The site on this glutaredoxin from Sanguibacter gelidistatuariae mixes kinds of chemistry that are hard to satisfy together. A helical face carries hydrophobic side chains right beside an aspartate and a lysine, with β-strands and loops at its edges. A binder has to cover the greasy parts while accommodating opposite charges that lie close together. Here the binder is a nanobody, numbered sequentially along its chain, as the target is, and not by an antibody scheme. Every structure and binding outcome below is a computed prediction, and none is measured.

Target sequence: MVGTSAQTNRGDHVTTPTAPALTVTVVTANACHHCHDAIDVLMKNALSYQIDVREVPSSCAEGRELIATHRPPMSPLVLINGEYFSSGRLPRKKLRDYLNAHATPVVVDSDLTPQAARHHG

Starting nanobody: QVQLVESGGGLVQPGGSLRLSCAASGFTFIYSLMGWFRQDPGKEREFVAALFPSGDDAAYADSVKGRFTISRDNAKNTLYLQMNNPKPEDTAVYYCARISVSGNKLDAENVDYWGQGTQVTVSS

Predicted structure:
């Protein structure tokens, strides 16, 4: 193997990102009535707000650690940017208020987008 | 290892019907946003339909609304596309997909896993 150049940390450019997406972590369990609803609601909100929805099973190492740390009384455990948000049934008003206050809205072109329009009736 | 295996493609007459299936494994299907895309040769993959984990909310491309129905069977880890009244312009390779909501759109750029595809041909 030929030698490689040393990598130097150069701050030769700094990009100013748009406001970062909020990471919403849902720690789930099998046969969890509220887990379906929580993930479903969050994914639908991801069409309106810049959020990333991340499912973590409670049976994996990360999920076990999160349960041990936060000790939620019910599933699912929901964290936003690593901070406790809720457990059990996802509180829709609390979520909506939180997203309005802290999340960047998705800008949608009203003329047309190839993305599907979703509306839950 | 994530796998999405489509089946049920083939030749269909205009006005007939065809049901596509996608067997899923290697991930938590019941919590996944799943969809169907299609591709004509030389074109980009085009959104057809998506189904949220609840199974009661679906999104459809305008070109297929009222004719195609997406559904899922969580006990079998299987996604379906019922194609009623197909038209020659529905001829394409159909792909099962798991859609990430990162990027906030239901388009091909937000698909994290693709199936191998199944050909649907609507005869003239």
């Amino acid at each position: 193997m030929v030698g490689t150049s040393a990598q130097t940390n150069r701050g030769d450019h700094v990009t100013t990102p748009t406001a970062p997406a909020l990471t919403v972590t849902v720690v789930t369990a099998n046969a969890c009535h509220h887990c379906h609803d929580a993930i479903d609601v969050l994914m639908k909100n991801a069409l309106s707000y810049q959020i990333d929805v991340r499912e973590v099973p409670s049976s994996c190492a990360e999920g076990r650690e999160l349960i041990a740390t936060h000790r939620p009384p019910m599933s699912p455990l929901v964290l936003i940017n690593g901070e406790y948000f809720s457990s059990g049934r996802l509180p829709r008003k609390k979520l909506r208020d939180y997203l309005n206050a802290h999340a960047t809205p998705v800008v949608v072109d009203s003329d047309l987008t190839p993305q599907a329009a979703r509306h839950h009736g | 290892q994530v796998q999405l295996v489509e089946s049920g493609g083939g030749l269909v007459q205009p006005g007939g019907s065809l049901r596509l299936s996608c067997a899923a494994s290697g991930f938590t299907f019941i919590y996944s946003l799943m969809g169907w895309f299609r591709q004509d040769p030389g074109k980009e993959r085009e959104f057809v339909a998506a189904l949220f984990p609840s199974g009661d909310d679906a999104a459809y491309a305008d070109s297929v609304k009222g004719r195609f129905t997406i559904s899922r069977d969580n006990a079998k880890n299987t996604l379906y596309l019922q194609m009623n009244n197909p038209k020659p312009e529905d001829t394409a390779v159909y792909y099962c997909a798991r859609i990430s909501v990162s990027g906030n759109k239901l388009d091909a750029e937000n698909v994290d896993y693709w199936g191998q595809g199944t050909q649907v041909t609507v005869s003239s």

In the starting model, CDR1 places Tyr31 against the target's Thr28, Cys35, His36, Ile39 and Glu55, while the backbone of Ile30 hydrogen-bonds to the target's His36. In CDR2, Phe52 lies on the target's Met43, Lys44 and Leu47, and Pro53 also meets Met43. The binder's Ser54 hydrogen-bonds to the target's Asp40, and its Asp57 forms a salt bridge with Lys44 while sitting close to the like charge of Asp40. From CDR3, Val101 rests on the target's Met43, Ala46 and Val53, and Leu106 on its Leu47. Each trial alters the nanobody and is compared with the baseline, the best design up to that point.

The first trial combines Asp57→Glu in CDR2 with Leu106→Phe in CDR3, and is predicted to make binding stronger. The pose shifts. Glu57 still lies against the target's Lys44 but is clear of Asp40, and the salt bridge to Lys44 passes to the binder's Asp56. Phe106 covers the target's Leu47, as the leucine did. Relief of repulsion and a broader hydrophobic side chain are both plausible benefits, though their shares cannot be separated. Both substitutions enter the baseline.

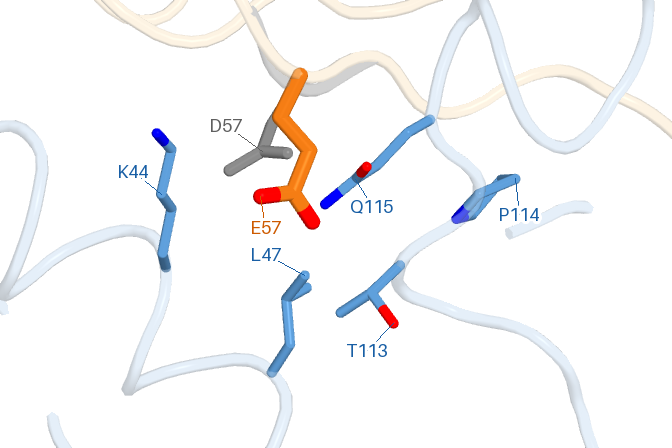
Asp57→Glu near the target's Lys44 and Leu47, with the old binder laid onto the new pose, the old side chain in gray, the new one in orange and target residues in blue. Dashes in these pictures mark polar contacts in a single prediction; the text goes by what most predictions agree on, which may be fewer bonds.

Predicted binding after Tyr31→Leu in CDR1 is reduced. In the baseline, the tyrosine also hydrogen-bonds to the backbone of the target's Ala29. Leucine keeps His36, Ile39 and Glu55 in a shifted pose, but gives up that bond along with Thr28 and Cys35. It probably lacks the reach and flat surface to span this patch. Tyr31 stays.

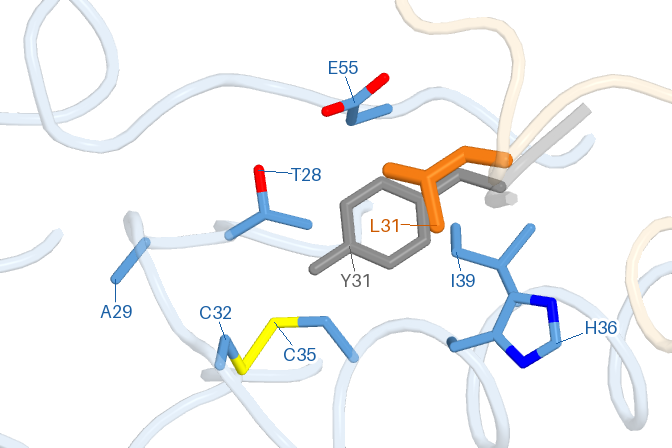
Tyr31→Leu among the target's Thr28, Ala29, Cys35, His36, Ile39 and Glu55.

With Ala58→His in CDR2 and Val101→Ile in CDR3, the modelled complex forms less readily. Ala58 only grazes the target's Pro114 and Gln115, whereas His58 makes a backbone hydrogen bond with Gln115. Ile101, however, moves onto the target's Ala46 and Leu47, abandoning the valine's contact with Met43 and its backbone pairing with the strand at Val53. In the altered pose, the binder's Pro53 also comes off the target's Asp40. The losses seem to outweigh the new bond, but neither substitution can be blamed alone, and neither is kept.

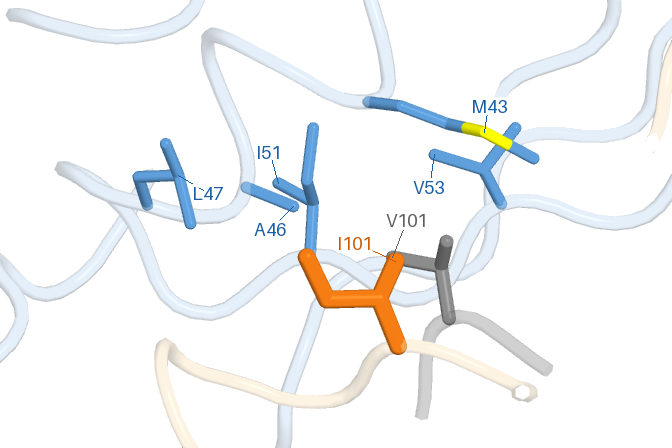
Val101→Ile beside the target's Met43, Ala46, Leu47 and Val53.

Ser54→Gly in CDR2 makes predicted binding stronger. Serine hydrogen-bonds to the target's Asp40 and Lys44, and glycine retains only the backbone bond to Asp40. The pose shifts, and the binder's Tyr31 loses its bond to the target's Ala29. These contacts do not explain the gain, although glycine may let the loop settle against the helix with less strain. Gly54 joins the baseline.

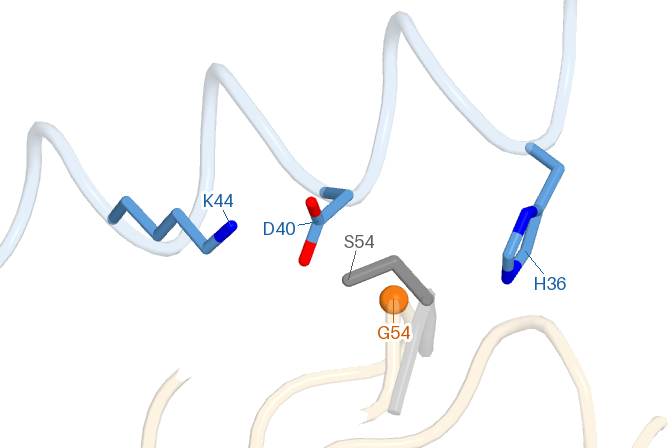
Ser54→Gly near the target's His36, Asp40 and Lys44.

Binding after Gly103→Asn in CDR3 is expected to be weaker. The glycine pairs backbone to backbone with the target's strand residue Ile51, while asparagine loses this bond and merely brushes the target's Asp52. A side chain here may hinder the close approach that such pairing needs. The baseline is unchanged.

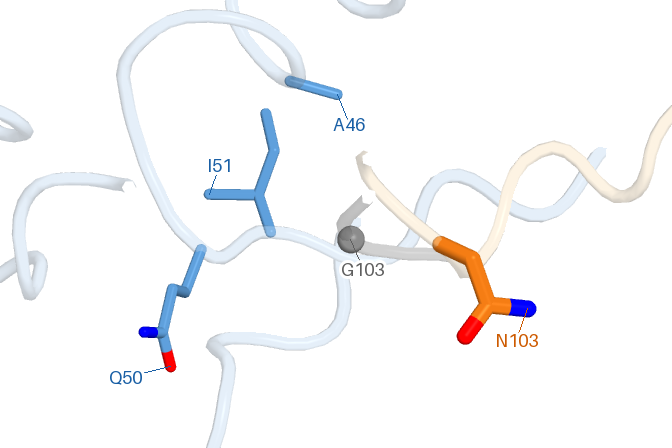
Gly103→Asn beside the target's Ala46, Gln50 and Ile51.

When Tyr31→Met in CDR1 accompanies Phe52→Tyr in CDR2, the complex is predicted to form far less readily. No reliable pose emerges, so the new contacts are unknown. Methionine removes the ring that lies over the target's His36 and Ile39, and tyrosine adds a hydroxyl to the ring that covers Met43, Lys44 and Leu47. Either could be disruptive, and both are set aside.

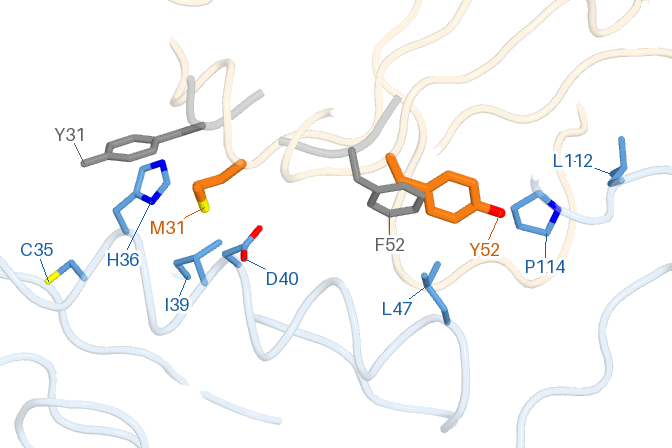
Tyr31→Met and Phe52→Tyr, with the target's Cys35, His36, Ile39, Asp40 and Leu47.

Gly103→Gln makes binding weaker in the model. The backbone bond to the target's Ile51 disappears again, and in a shifted pose the glutamine has only glancing contact with the target's Ala46, Gln50, Ile51 and Asp52. Two amides of different lengths fare alike, which suggests that glycine's small size or backbone freedom is what suits this spot. Gly103 remains.

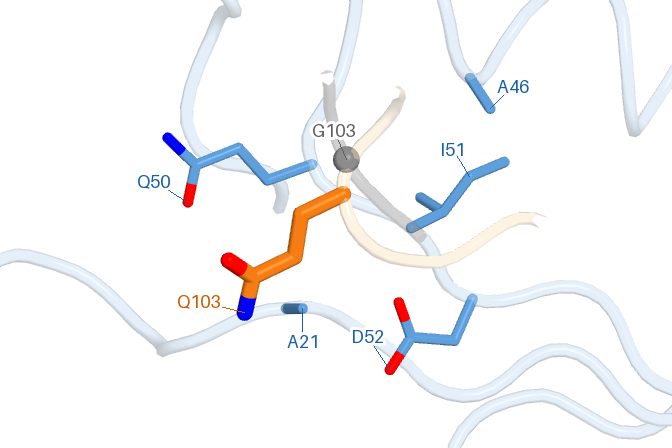
Gly103→Gln near the target's Ala46, Gln50, Ile51 and Asp52.

Predicted binding after Leu51→Asn and Pro53→Ile, both in CDR2, is greatly reduced, and the variant cannot be placed with confidence. In the baseline, the binder's Pro53 sits against the target's Asp40 and Met43 and hydrogen-bonds through its backbone to His36. The binder's Leu51 makes no consistent contact with the target but may support the loop from within. Losing either that support or proline's rigidity could deform CDR2. The pair is dropped.

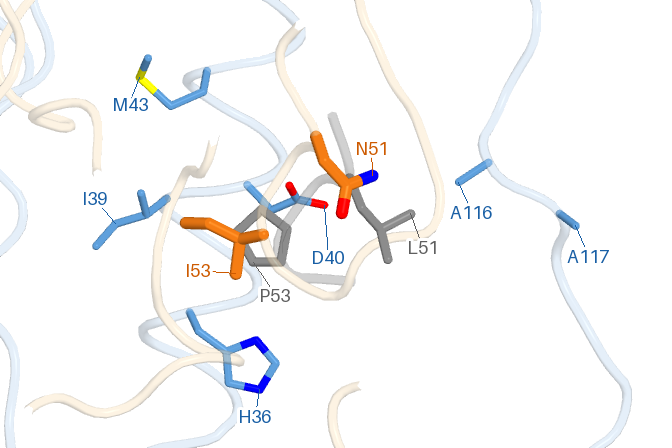
Pro53→Ile and Leu51→Asn, with the target's His36, Ile39, Asp40 and Met43.

Upon Ile30→Tyr in CDR1, the modelled complex forms much less readily. Locally, contacts increase: Tyr30 keeps the backbone bond to the target's His36, packs against that residue and hydrogen-bonds to His33. As the pose shifts, the binder's Tyr31 gains bonds to the target's backbone at Ala29 and Cys32, and its Phe52 reaches the target's Pro114. But Val101 loses both its packing and its backbone pairing with the target's Val53. The likely reading is that gains around CDR1 pull CDR3 off a more valuable anchor. The tyrosine is not kept.

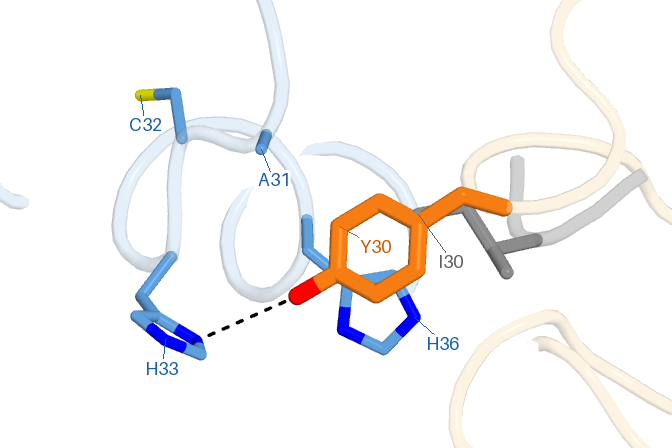
Ile30→Tyr beside the target's Cys32, His33 and His36.

Gly55→Ile in CDR2 is predicted to make binding much weaker. The glycine hardly meets the target, just skimming Ala117, yet the variant has no dependable pose. Lost contacts cannot account for this. A β-branched residue may be incompatible with the loop's turn, or may crowd the nearby helix. Gly55 stays.

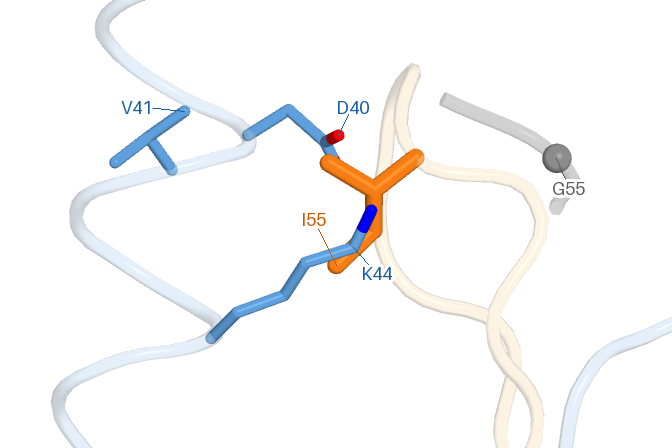
Gly55→Ile, with the variant laid onto the earlier design's pose near the target's Asp40, Val41 and Lys44.

Computed binding after Tyr31→Ser in CDR1 and Gly54→Ser in CDR2 falls sharply. Of the tyrosine's broad patch on the target, Ser31 touches only Ile39. Ser54 regains a hydrogen bond to the target's Asp40 alongside the backbone one, but the pose moves and the binder's Pro53 loses its bond to His36. Earlier single substitutions favor tyrosine over a smaller residue at 31 and glycine over serine at 54, so both changes probably contribute. Neither carries forward.

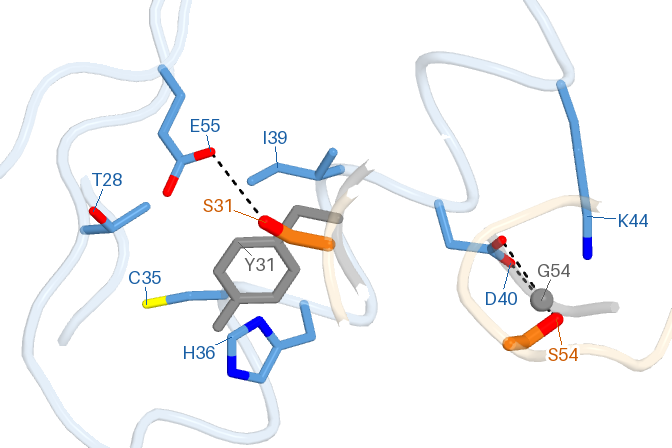
Tyr31→Ser and Gly54→Ser, with the target's Cys35, His36, Ile39, Asp40 and Lys44.

With Glu57→Ser in CDR2, the complex is expected to form far less readily. In the current baseline, Glu57 has a salt bridge to the target's Lys44 and packs against both that lysine and Pro114. Serine makes only faint contact with Lys44 and the stretch from Pro114 to Ala117. It removes charge and length together, and both probably matter for engaging the lysine. Glu57 is retained.

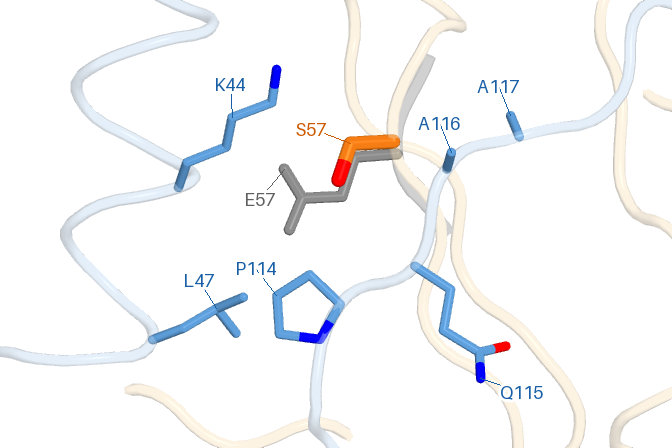
Glu57→Ser near the target's Lys44, Pro114 and Gln115.

Ile30→Met in CDR1 together with Lys105→Leu in CDR3 makes predicted binding stronger. Met30 preserves the backbone bond to the target's His36 and adds packing against it, perhaps because a flexible chain can fit there without displacing the binder as tyrosine does. Lys105 has no settled contact, whereas Leu105 lies on the target's Ala46 and Leu47, a nonpolar surface well suited to it. Either substitution could supply the gain, and both enter the baseline.

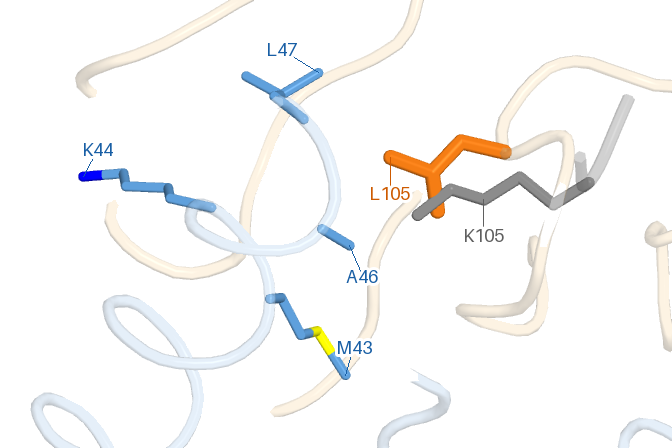
Lys105→Leu beside the target's Met43, Lys44, Ala46 and Leu47.

Predicted binding after Ile99→Leu in CDR3 is improved. Neither residue makes sustained contact with the target, so the interface offers no direct explanation. Moving the side chain's branch point may help CDR3 hold its shape. Leu99 is carried forward.

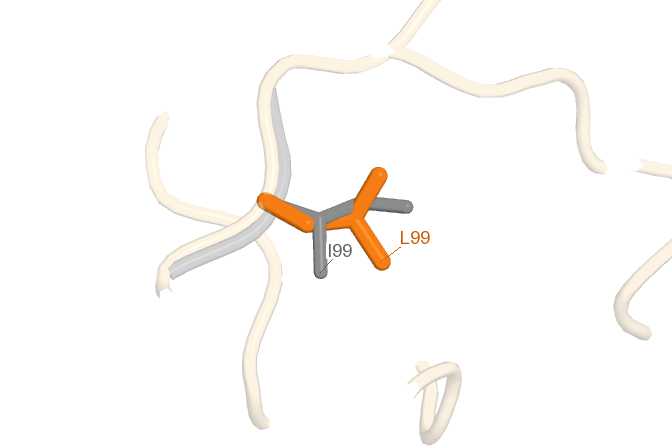
Ile99→Leu, with no target residue close enough to be drawn.

Upon Tyr31→Trp in CDR1, the modelled complex forms far less readily, and no trustworthy pose is found. Tryptophan is aromatic too, but its fused rings may not fit where tyrosine lies among the target's Thr28, Cys35, His36, Ile39 and Glu55. Since smaller replacements also fare worse, the patch appears to select for shape more than bulk. Tyr31 stays.

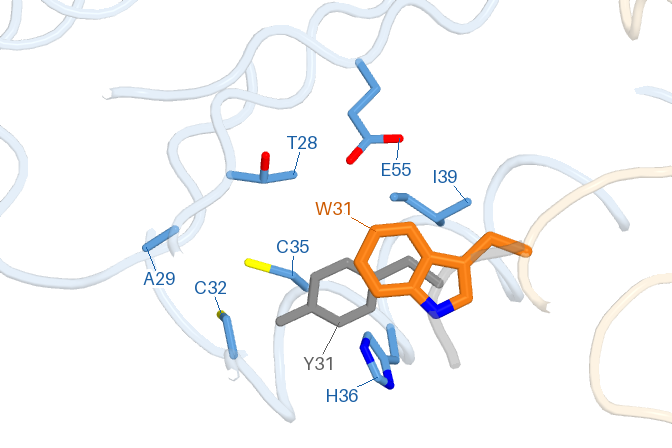
Tyr31→Trp among the target's Thr28, Cys35, His36, Ile39 and Glu55.

The best design overall carries Ile30→Met, Ser54→Gly, Asp57→Glu, Ile99→Leu, Lys105→Leu and Leu106→Phe. Its predicted binding is far stronger than that of the starting nanobody, and its interface is modelled with confidence.

Final nanobody: QVQLVESGGGLVQPGGSLRLSCAASGFTFMYSLMGWFRQDPGKEREFVAALFPGGDEAAYADSVKGRFTISRDNAKNTLYLQMNNPKPEDTAVYYCARLSVSGNLFDAENVDYWGQGTQVTVSS

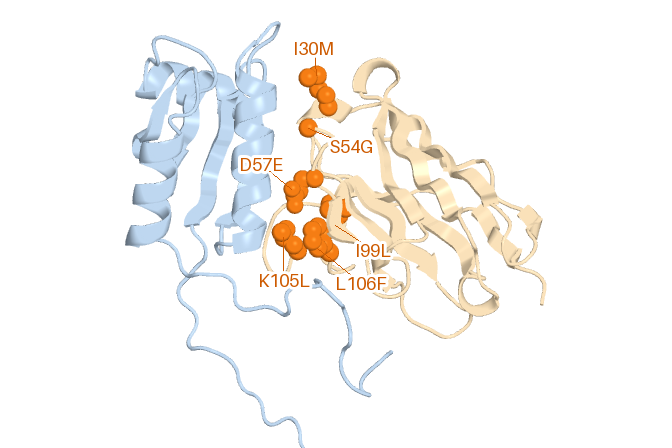
The whole final complex, with the target in pale blue, the binder in pale orange and the side chains that differ from the start as orange spheres.

Against this target, the predictions favor a binder that holds the helical face and the neighboring strand at once. Tyrosine at binder position 31 covers the patch around the target's His36 and Ile39, with a flexible methionine at 30 beside it. The target's Met43, Ala46 and Leu47 take hydrophobic side chains, supplied by the binder's Phe52, Pro53, Val101, Leu105 and Phe106, although several of these are tested only in pairs. The target's Asp40 is best met by the backbone of a glycine at 54, and its Lys44 by acidic residues. In the final model, the binder's Asp56 holds that salt bridge, despite lying near Asp40, and Glu57 packs on the lysine. Along the strand, the binder's Val101 pairs with the target's Val53, and its Gly103 now bonds to the target's Asp52. Away from the interface, leucine is preferred to isoleucine at 99.

The predictions disfavor replacing the binder's Tyr31, adding side chains at its glycines 54, 55 and 103, trimming Glu57 to serine, or placing tyrosine at 30. They also caution against extra contacts at the rim that come at the cost of CDR3's backbone pairing with the target's strand.